The starting design is a 91-residue minibinder that lays its first helix across a loop-rich patch of bacterial methionine aminopeptidase, the enzyme that trims the initial methionine from new proteins.

Target sequence: MTVRNEEDLKALKRVGRITAETLVKMREAAKPGISTKELDRIAHSYFSKFGAKSAPQLMYKFPGNTCISLNTEIAHGIPNDRILKEGDLLNLDVSLELNGYFADTGYTLIVGQDEKGLTKLLDVSSEALKRALSGVRTGQKLNSIGKTIENTAKRNGYKVIRTLCGHGVGKSLHEEPFNICNYYEPRDKRILRSGQVIAVETFVSTGAEDFVEGSDGWTLKTPDGSFTAQFEHSVVVTDFGPIILTAA

Starting binder: GLAGMLNVEGMTWRDFRKLRLDINKITYNYRDAEPEKVVDLYIETLKKYLASVKDPELKKALLRQVYEEGKSYPEVQNEIMKAVHDLLAAQ

The two are predicted to dock like this:
Amino acid sequence: MTVRNEEDLKALKRVGRITAETLVKMREAAKPGISTKELDRIAHSYFSKFGAKSAPQLMYKFPGNTCISLNTEIAHGIPNDRILKEGDLLNLDVSLELNGYFADTGYTLIVGQDEKGLTKLLDVSSEALKRALSGVRTGQKLNSIGKTIENTAKRNGYKVIRTLCGHGVGKSLHEEPFNICNYYEPRDKRILRSGQVIAVETFVSTGAEDFVEGSDGWTLKTPDGSFTAQFEHSVVVTDFGPIILTAA
Amino acid sequence: GLAGMLNVEGMTWRDFRKLRLDINKITYNYRDAEPEKVVDLYIETLKKYLASVKDPELKKALLRQVYEEGKSYPEVQNEIMKAVHDLLAAQ
Repeated sequence: MTVRNEEDLKALKRVGRITAETLVKMREAAKPGISTKELDRIAHSYFSKFGAKSAPQLMYKFPGNTCISLNTEIAHGIPNDRILKEGDLLNLDVSLELNGYFADTGYTLIVGQDEKGLTKLLDVSSEALKRALSGVRTGQKLNSIGKTIENTAKRNGYKVIRTLCGHGVGKSLHEEPFNICNYYEPRDKRILRSGQVIAVETFVSTGAEDFVEGSDGWTLKTPDGSFTAQFEHSVVVTDFGPIILTAA
Repeated sequence: GLAGMLNVEGMTWRDFRKLRLDINKITYNYRDAEPEKVVDLYIETLKKYLASVKDPELKKALLRQVYEEGKSYPEVQNEIMKAVHDLLAAQ
């Protein structure tokens, strides 16, 4: 969407804050011994107090409130009876609707001690998001986001998932611009507009550059056992930089 | 089942999301291909998901996605836009 007035901005800030706070509640509970279903219940218990609803349920009939992806699962993992273990790579992706406004945010963490040696992967993916957001402003080329993410990953010996991307958000979960890629595409001539609302998300990978769909028809996985790290914020484009809607 | 084959609700937002994932793969994997090849793959992918588009917001999103894709790939924009309009008119 494009923010039209103060009422749009206030509503986006409200759903963005609740989305960010929900993610924080899940991160605080993400310890060995909890199921991904219990993490999802914690999320629902928090955000439902404000009248917010799960965006993936509303839009896609997703079988869960949040997307919870483990280890070699990249995204769109279904909350279930799986129990978190020491050293698990956990992705939490929270998307909410409140009063017709949407926000989307994501975070990747290691459960307990880093037994797989993935701390650098997470740090690089988080830094890639920070660098990409620092360049977001009115009149920026949209493809500068993917250029920054790809270069940050490459400098540190990582790949990106080239077939997953950020997107527009605000009146729906996924809207124009429909693809904010993690790689540089010089043919992409699109320009960021003032008041434009976007989800910027990173998919930094230890090897895979693509995904395969799991047998459940939802979960996206690496085809080769690579690990990925995703971080995401919903932001409003301004002349002076981004308004980060999903900062906690 | 027969209900799934008839798709009585028409094209869904989930179908549109899956279409977009497939388009992302085409866009990257065939970025150096001839424009005619890209157009053919795009049309084939649309036919996989394009059922009766009953939701006017979903129809608008589909046309906007094609227009935005064309800004990234101007050599194929008009051909893809024509193909989408022809497929929608055939419903």

Along that helix, Trp13, Arg14 and Arg17 gather around the target's Tyr60, while Phe16 and Arg20 lean on its Phe178. Further on, Asn24, Lys25 and Tyr28 make polar contacts with the target's Arg162, Thr163 and Asp210. The binder's third helix and the start of its fourth also touch the surface.

Nothing here is measured: every structure and effect is a prediction. Each candidate adds one mutation to the baseline, the best design so far, and is compared with it.

## Arg20 to Met

Q: What does mutating arginine 20 to methionine do to binding?

A: Predicted binding weakens. The binder's Arg20 rests against the target's Phe178, whereas methionine finds no lasting partner, and the binder's Arg17 also leaves the target's Tyr60. In this setting, the shorter side chain seems unable to settle against the ring.

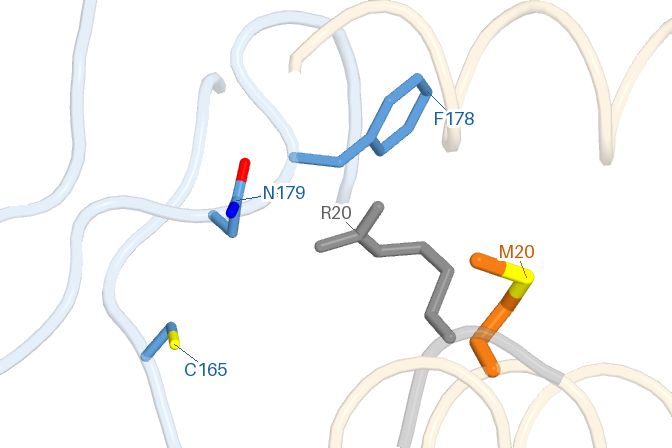
Arginine 20 to methionine near the target's Phe178, with the old side chain gray, the new one orange and target residues blue. Here and below, any dashes link polar atoms that lie close in one sampled model; some don't hold up in repeat predictions, and the text doesn't count them.

## Trp13 to Ile

Q: Does binding rise when tryptophan 13 changes to isoleucine?

A: No, it is predicted to fall. Tryptophan covers the target's Met59 and Tyr60, while isoleucine touches Tyr60 and Lys61. The binder shifts, and its Phe16 and Arg20 come off the target's Phe178. The broad ring probably positions this end of the helix.

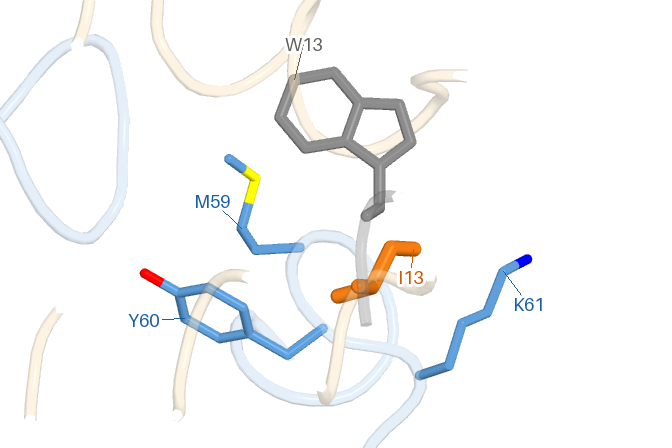
Tryptophan 13 to isoleucine by the target's Met59, Tyr60 and Lys61, with the old binder overlaid on the new pose.

## Asn24 to Leu

Q: Does changing asparagine 24 to leucine raise, lower or preserve binding?

A: It lowers predicted binding. Asparagine hydrogen-bonds to the backbone of the target's Thr163, which a leucine side chain cannot do. Leucine lies against the target's Cys165 instead, and the binder moves, losing packing on Phe178. The polar bond likely helps keep the helix in register.

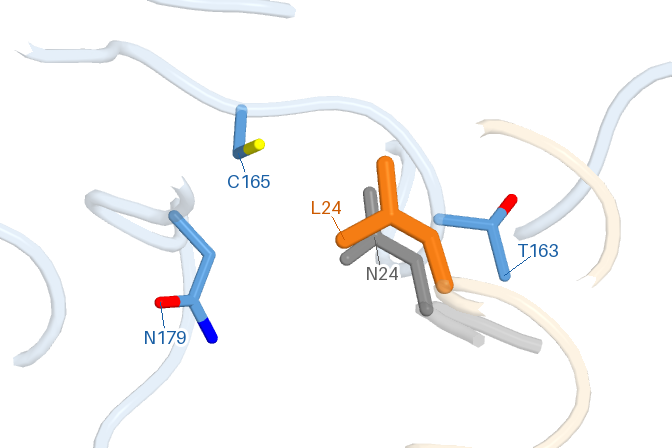
Asparagine 24 to leucine beside the target's Thr163, Cys165 and Asn179.

## Ala61 to Glu

Q: Does mutating alanine 61 to glutamate make this a weaker binder?

A: Yes, the prediction is weaker. This third-helix alanine only grazes the target's Phe178, and glutamate makes no stable contact. The pose moves and the binder's Phe16 loses Phe178, perhaps because a larger, charged group sits poorly near that ring.

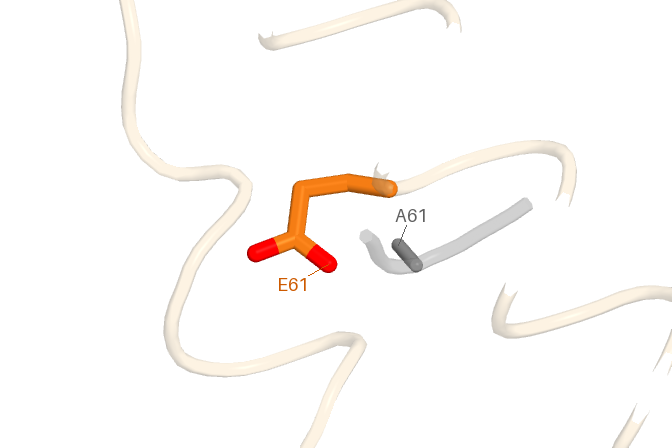
Alanine 61 to glutamate, with the old binder overlaid on the new pose and no target residue close enough to draw.

## Gln65 to Leu

Q: Would changing glutamine 65 to leucine give a stronger or a weaker candidate?

A: Stronger, by prediction, and it becomes the baseline. Both side chains reach from the third helix to the target's Phe178, but nonpolar leucine is plausibly the better match for an aromatic ring. The binder's Arg17 also gains a salt bridge to the target's Glu213, plus packing and a backbone hydrogen bond at Trp218.

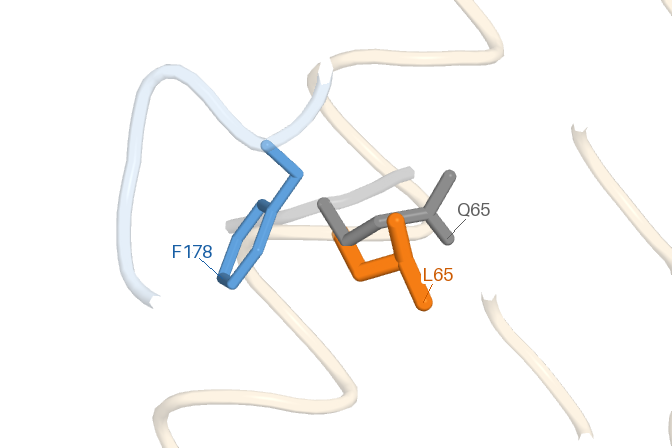
Glutamine 65 to leucine next to the target's Phe178.

## Asn29 to Ala

Q: How does mutating asparagine 29 to alanine affect binding?

A: Predicted binding is about unchanged, so the baseline stays. Asparagine just brushes the target's Asp210, and alanine has no regular partner. This position looks peripheral to the interface.

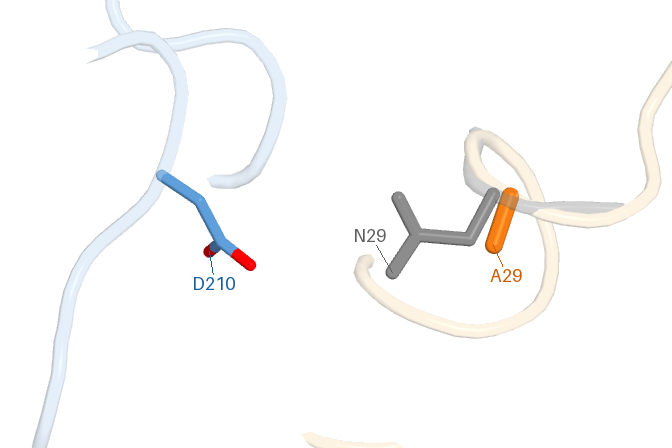
Asparagine 29 to alanine near the target's Asp210.

## Leu65 to Asn

Q: Does binding go up after changing leucine 65 to asparagine?

A: No, it drops sharply in the prediction. Asparagine still touches the target's Phe178, but the binder's first helix loses packing on His174, Trp218 and Leu220. Both amides, glutamine and asparagine, fare worse than leucine, which suggests a preference for nonpolar surface here.

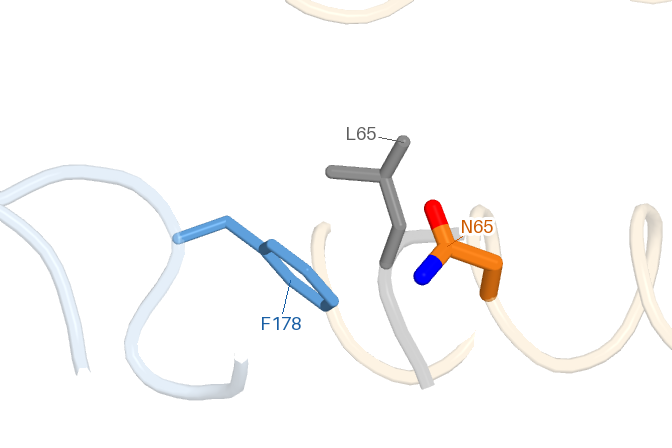
Leucine 65 to asparagine beside the target's Phe178.

## Arg14 to His

Q: Is binding raised, lowered or preserved by mutating arginine 14 to histidine?

A: It is predicted to be roughly preserved, and the baseline keeps arginine. Histidine gives up a hydrogen bond to the backbone of the target's Gly217 but still sits against Trp218. That bond appears dispensable.

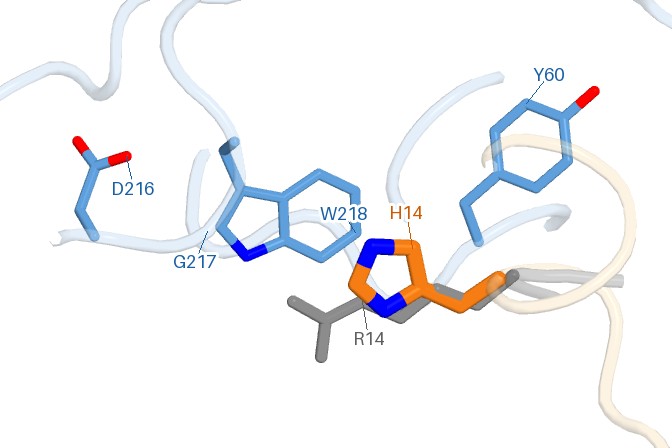
Arginine 14 to histidine near the target's Tyr60, Gly217 and Trp218.

## Phe16 to Tyr

Q: Does changing phenylalanine 16 to tyrosine weaken the binder?

A: Yes, it is predicted to be much weaker. Phenylalanine packs against the target's Phe178, and tyrosine fails to hold that contact. The pose changes, and the binder's Glu68 loses the target's Pro177, Phe178 and Arg190. The added hydroxyl may be too bulky or too polar for this spot.

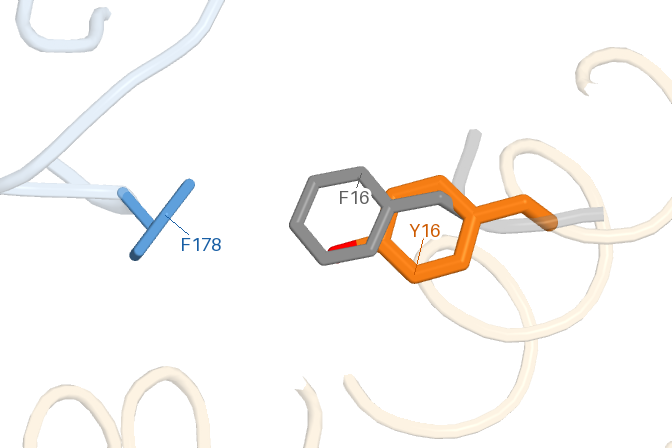
Phenylalanine 16 to tyrosine by the target's Phe178.

## Tyr28 to Leu

Q: Is the candidate stronger or weaker with tyrosine 28 mutated to leucine?

A: Far weaker, the modelling suggests. Tyrosine hydrogen-bonds to the target's Arg162 and lies against both Arg162 and Tyr183, whereas leucine reaches only Thr163. This site seems to need the ring's reach, its hydroxyl or both.

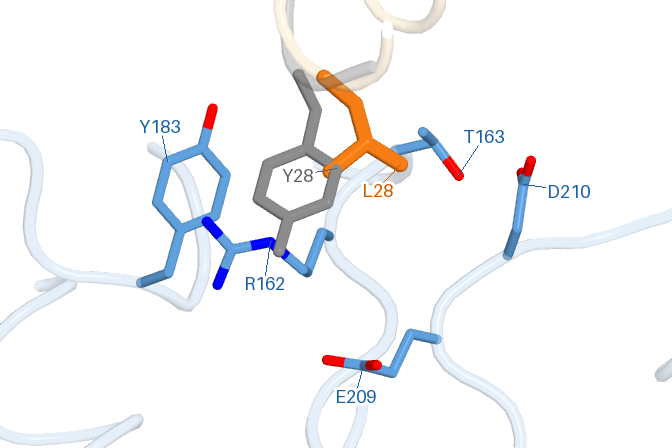
Tyrosine 28 to leucine among the target's Arg162, Thr163 and Tyr183.

## Lys25 to Leu

Q: What follows for binding when lysine 25 changes to leucine?

A: Predicted binding becomes far weaker, and no reliable pose emerges, so the new contacts are uncertain. Lysine lies along the target's Thr163 and Phe211, forms a salt bridge with Asp210 and hydrogen-bonds to the Phe211 backbone. Leucine can supply neither polar interaction, a likely cause of the loss.

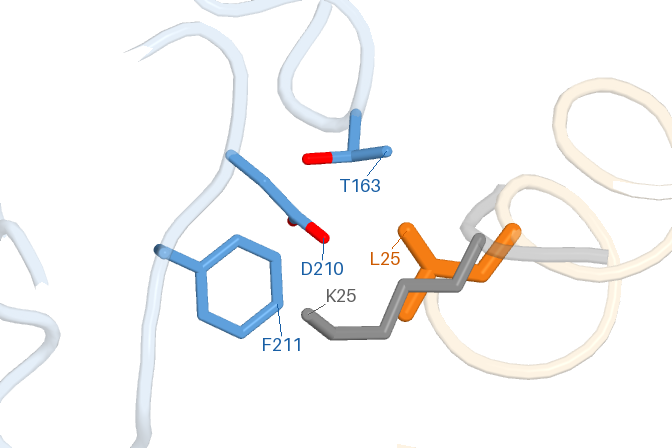
Lysine 25 to leucine near the target's Thr163, Asp210 and Phe211, with the variant overlaid on the earlier pose.

## Arg20 to Lys

Q: Does mutating arginine 20 to lysine increase binding?

A: No, predicted binding stays about level, and the baseline holds. The binder's Arg20 now rests on the target's His174 and hydrogen-bonds to the Phe178 backbone. Lysine instead packs against Phe178 and bonds to Asn179, while the binder's Arg17 loses Glu213 and Trp218. The gains and losses may simply cancel.

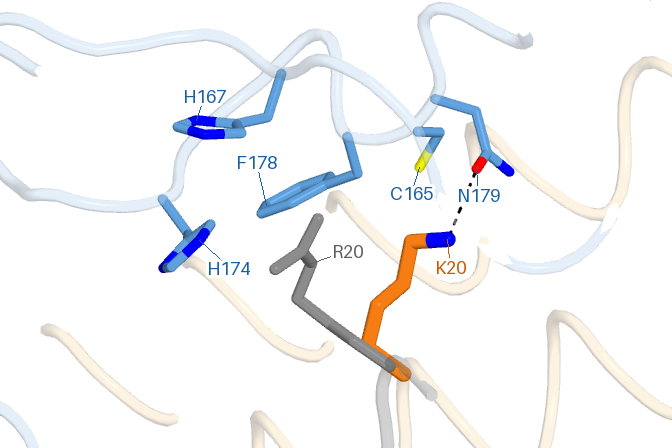
Arginine 20 to lysine near the target's His174, Phe178 and Asn179.

## Lys25 to Arg

Q: Does changing lysine 25 to arginine raise binding, lower it or leave it alone?

A: It lowers predicted binding greatly. Arginine keeps the packing and the salt bridge to the target's Asp210, but loses the hydrogen bond to the Phe211 backbone. The binder's Arg17 also loses its bridge to the target's Glu213. Positive charge is apparently not enough: lysine's compact tip seems to fit in a way that neither arginine nor leucine can copy.

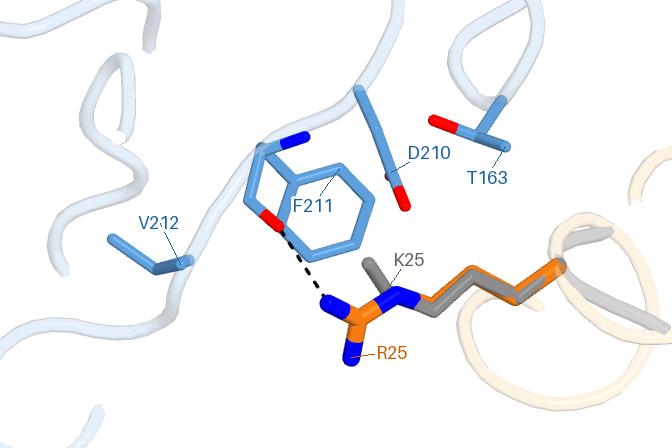
Lysine 25 to arginine beside the target's Thr163, Asp210 and Phe211.

## Arg17 to His

Q: Does mutating arginine 17 to histidine leave a weaker binder?

A: Yes, weaker binding is expected. Arginine packs against the target's Tyr60 and Trp218, hydrogen-bonds to His76 and the Trp218 backbone, and pairs with Glu213. Histidine retains only Tyr60. Being shorter and mostly uncharged, it probably cannot span this site.

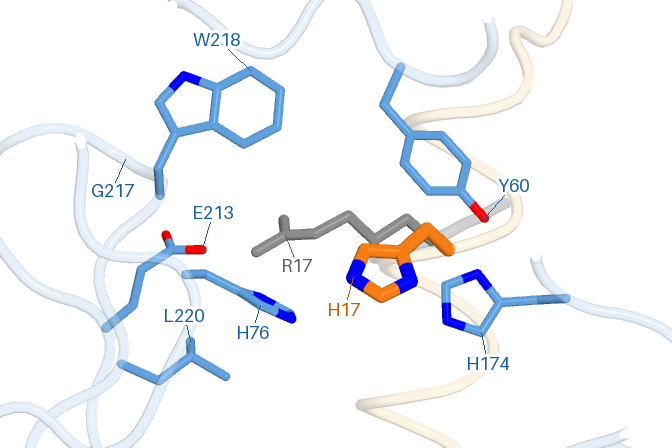
Arginine 17 to histidine among the target's Tyr60, His76, Glu213 and Trp218.

## Arg20 to Met, with Leu65

Q: On the current baseline, would arginine 20 to methionine make a stronger or a weaker candidate?

A: Stronger, according to the prediction, and it is carried forward. Methionine gives up arginine's hydrogen bond to the backbone of the target's Phe178, but packs against both that ring and His174. This comes despite the binder's Arg17 losing polar contacts.

The same mutation lowers predicted binding in the starting design, which differs only at position 65. Leu65 may create a more nonpolar setting around the target's Phe178 in which methionine can settle.

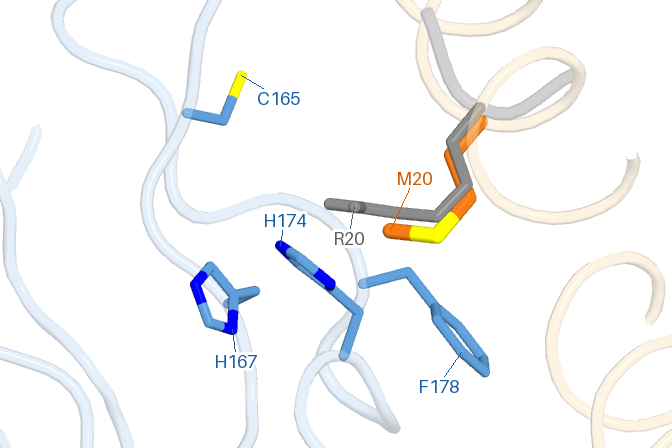
Arginine 20 to methionine beside the target's His174 and Phe178.

## Arg64 to Tyr

Q: What effect does mutating arginine 64 to tyrosine have on binding?

A: Binding is computed to weaken. Either side chain reaches from the third helix to the target's Phe178, and the binder even gains hydrogen bonds to the target's Thr163 and Arg187. The contacts do not explain the decline.

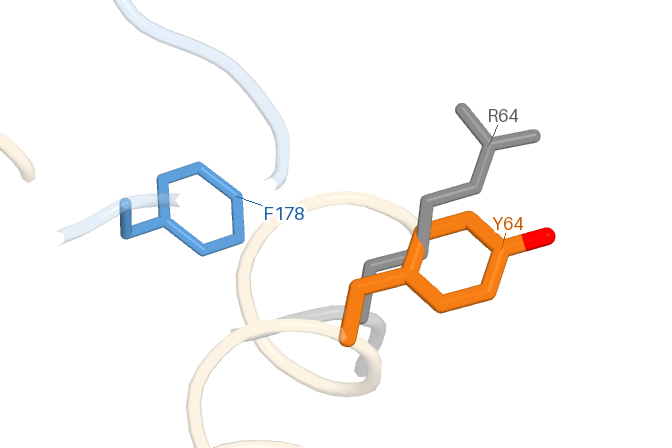
Arginine 64 to tyrosine next to the target's Phe178.

## Gln77 to Met

Q: Does binding climb after changing glutamine 77 to methionine?

A: Yes, predicted binding rises greatly, and this becomes the baseline. Glutamine, in the fourth helix, has no consistent target contact, whereas methionine packs against the target's Asn179. The binder shifts: its Arg17 regains the target's His76 and Trp218, while its Met20 leaves Phe178. The benefit may come as much from this reseating as from the new contact.

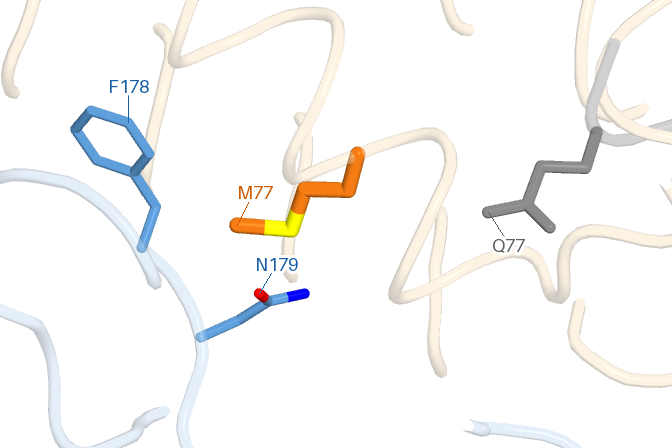
Glutamine 77 to methionine near the target's Phe178 and Asn179, with the old binder overlaid on the new pose.

## Glu75 to Ser

Q: Does mutating glutamate 75 to serine raise, lower or preserve binding?

A: It more or less preserves predicted binding, so glutamate stays. Glutamate touches the target's Asp188 and Arg190 and hydrogen-bonds to the Lys189 backbone, but also brings its negative charge close to Asp188. Serine only skims this loop. Relief from repulsion may offset the lost contacts.

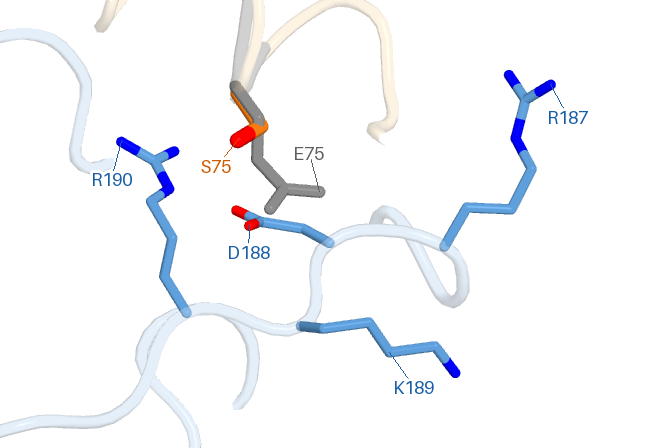
Glutamate 75 to serine by the target's Asp188, Lys189 and Arg190.

## What this target wants

The best design carries glutamine 65 to leucine, arginine 20 to methionine and glutamine 77 to methionine. It is predicted to bind far better than the start, with a confidently modelled interface.

Final binder: GLAGMLNVEGMTWRDFRKLMLDINKITYNYRDAEPEKVVDLYIETLKKYLASVKDPELKKALLRLVYEEGKSYPEVMNEIMKAVHDLLAAQ

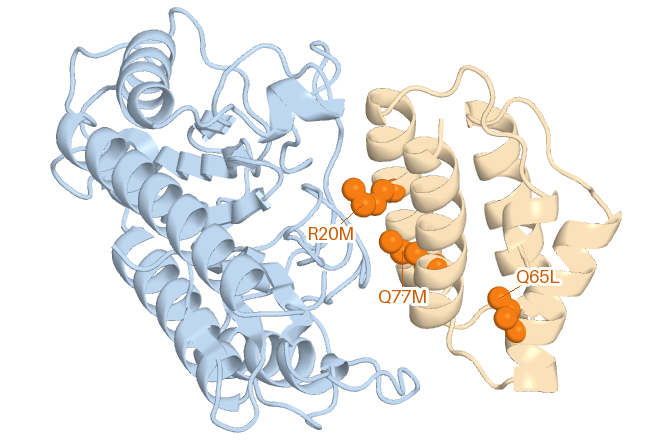
The final complex, with the target pale blue, the binder pale orange and the side chains that differ from the start as orange spheres.

The predictions favor keeping the anchors of the binder's first helix: a broad ring at 13 over the target's Met59 and Tyr60, phenylalanine at 16 against Phe178, and a long arginine at 17 reaching His76 and Trp218. They also favor Asn24 for the target's Thr163 backbone, Lys25 for its Asp210 and Phe211, and Tyr28 for its Arg162 and Tyr183. Binder positions 14, 29 and 75 tolerate the substitutions tried.

Around the target's His174, Phe178 and Asn179, the predictions favor nonpolar, non-aromatic side chains at binder positions 20, 65 and 77, though context matters. Met20 helps only once Leu65 is present, and in the final pose Leu65 no longer makes a steady target contact, while the fourth helix's Met81 and His85 lie against Phe178.

The predictions argue against glutamate at 61, tyrosine at 64, an amide at 65 and shrinking the large anchors. Even swaps that look conservative, tyrosine at 16 or arginine at 25, carry a large predicted cost.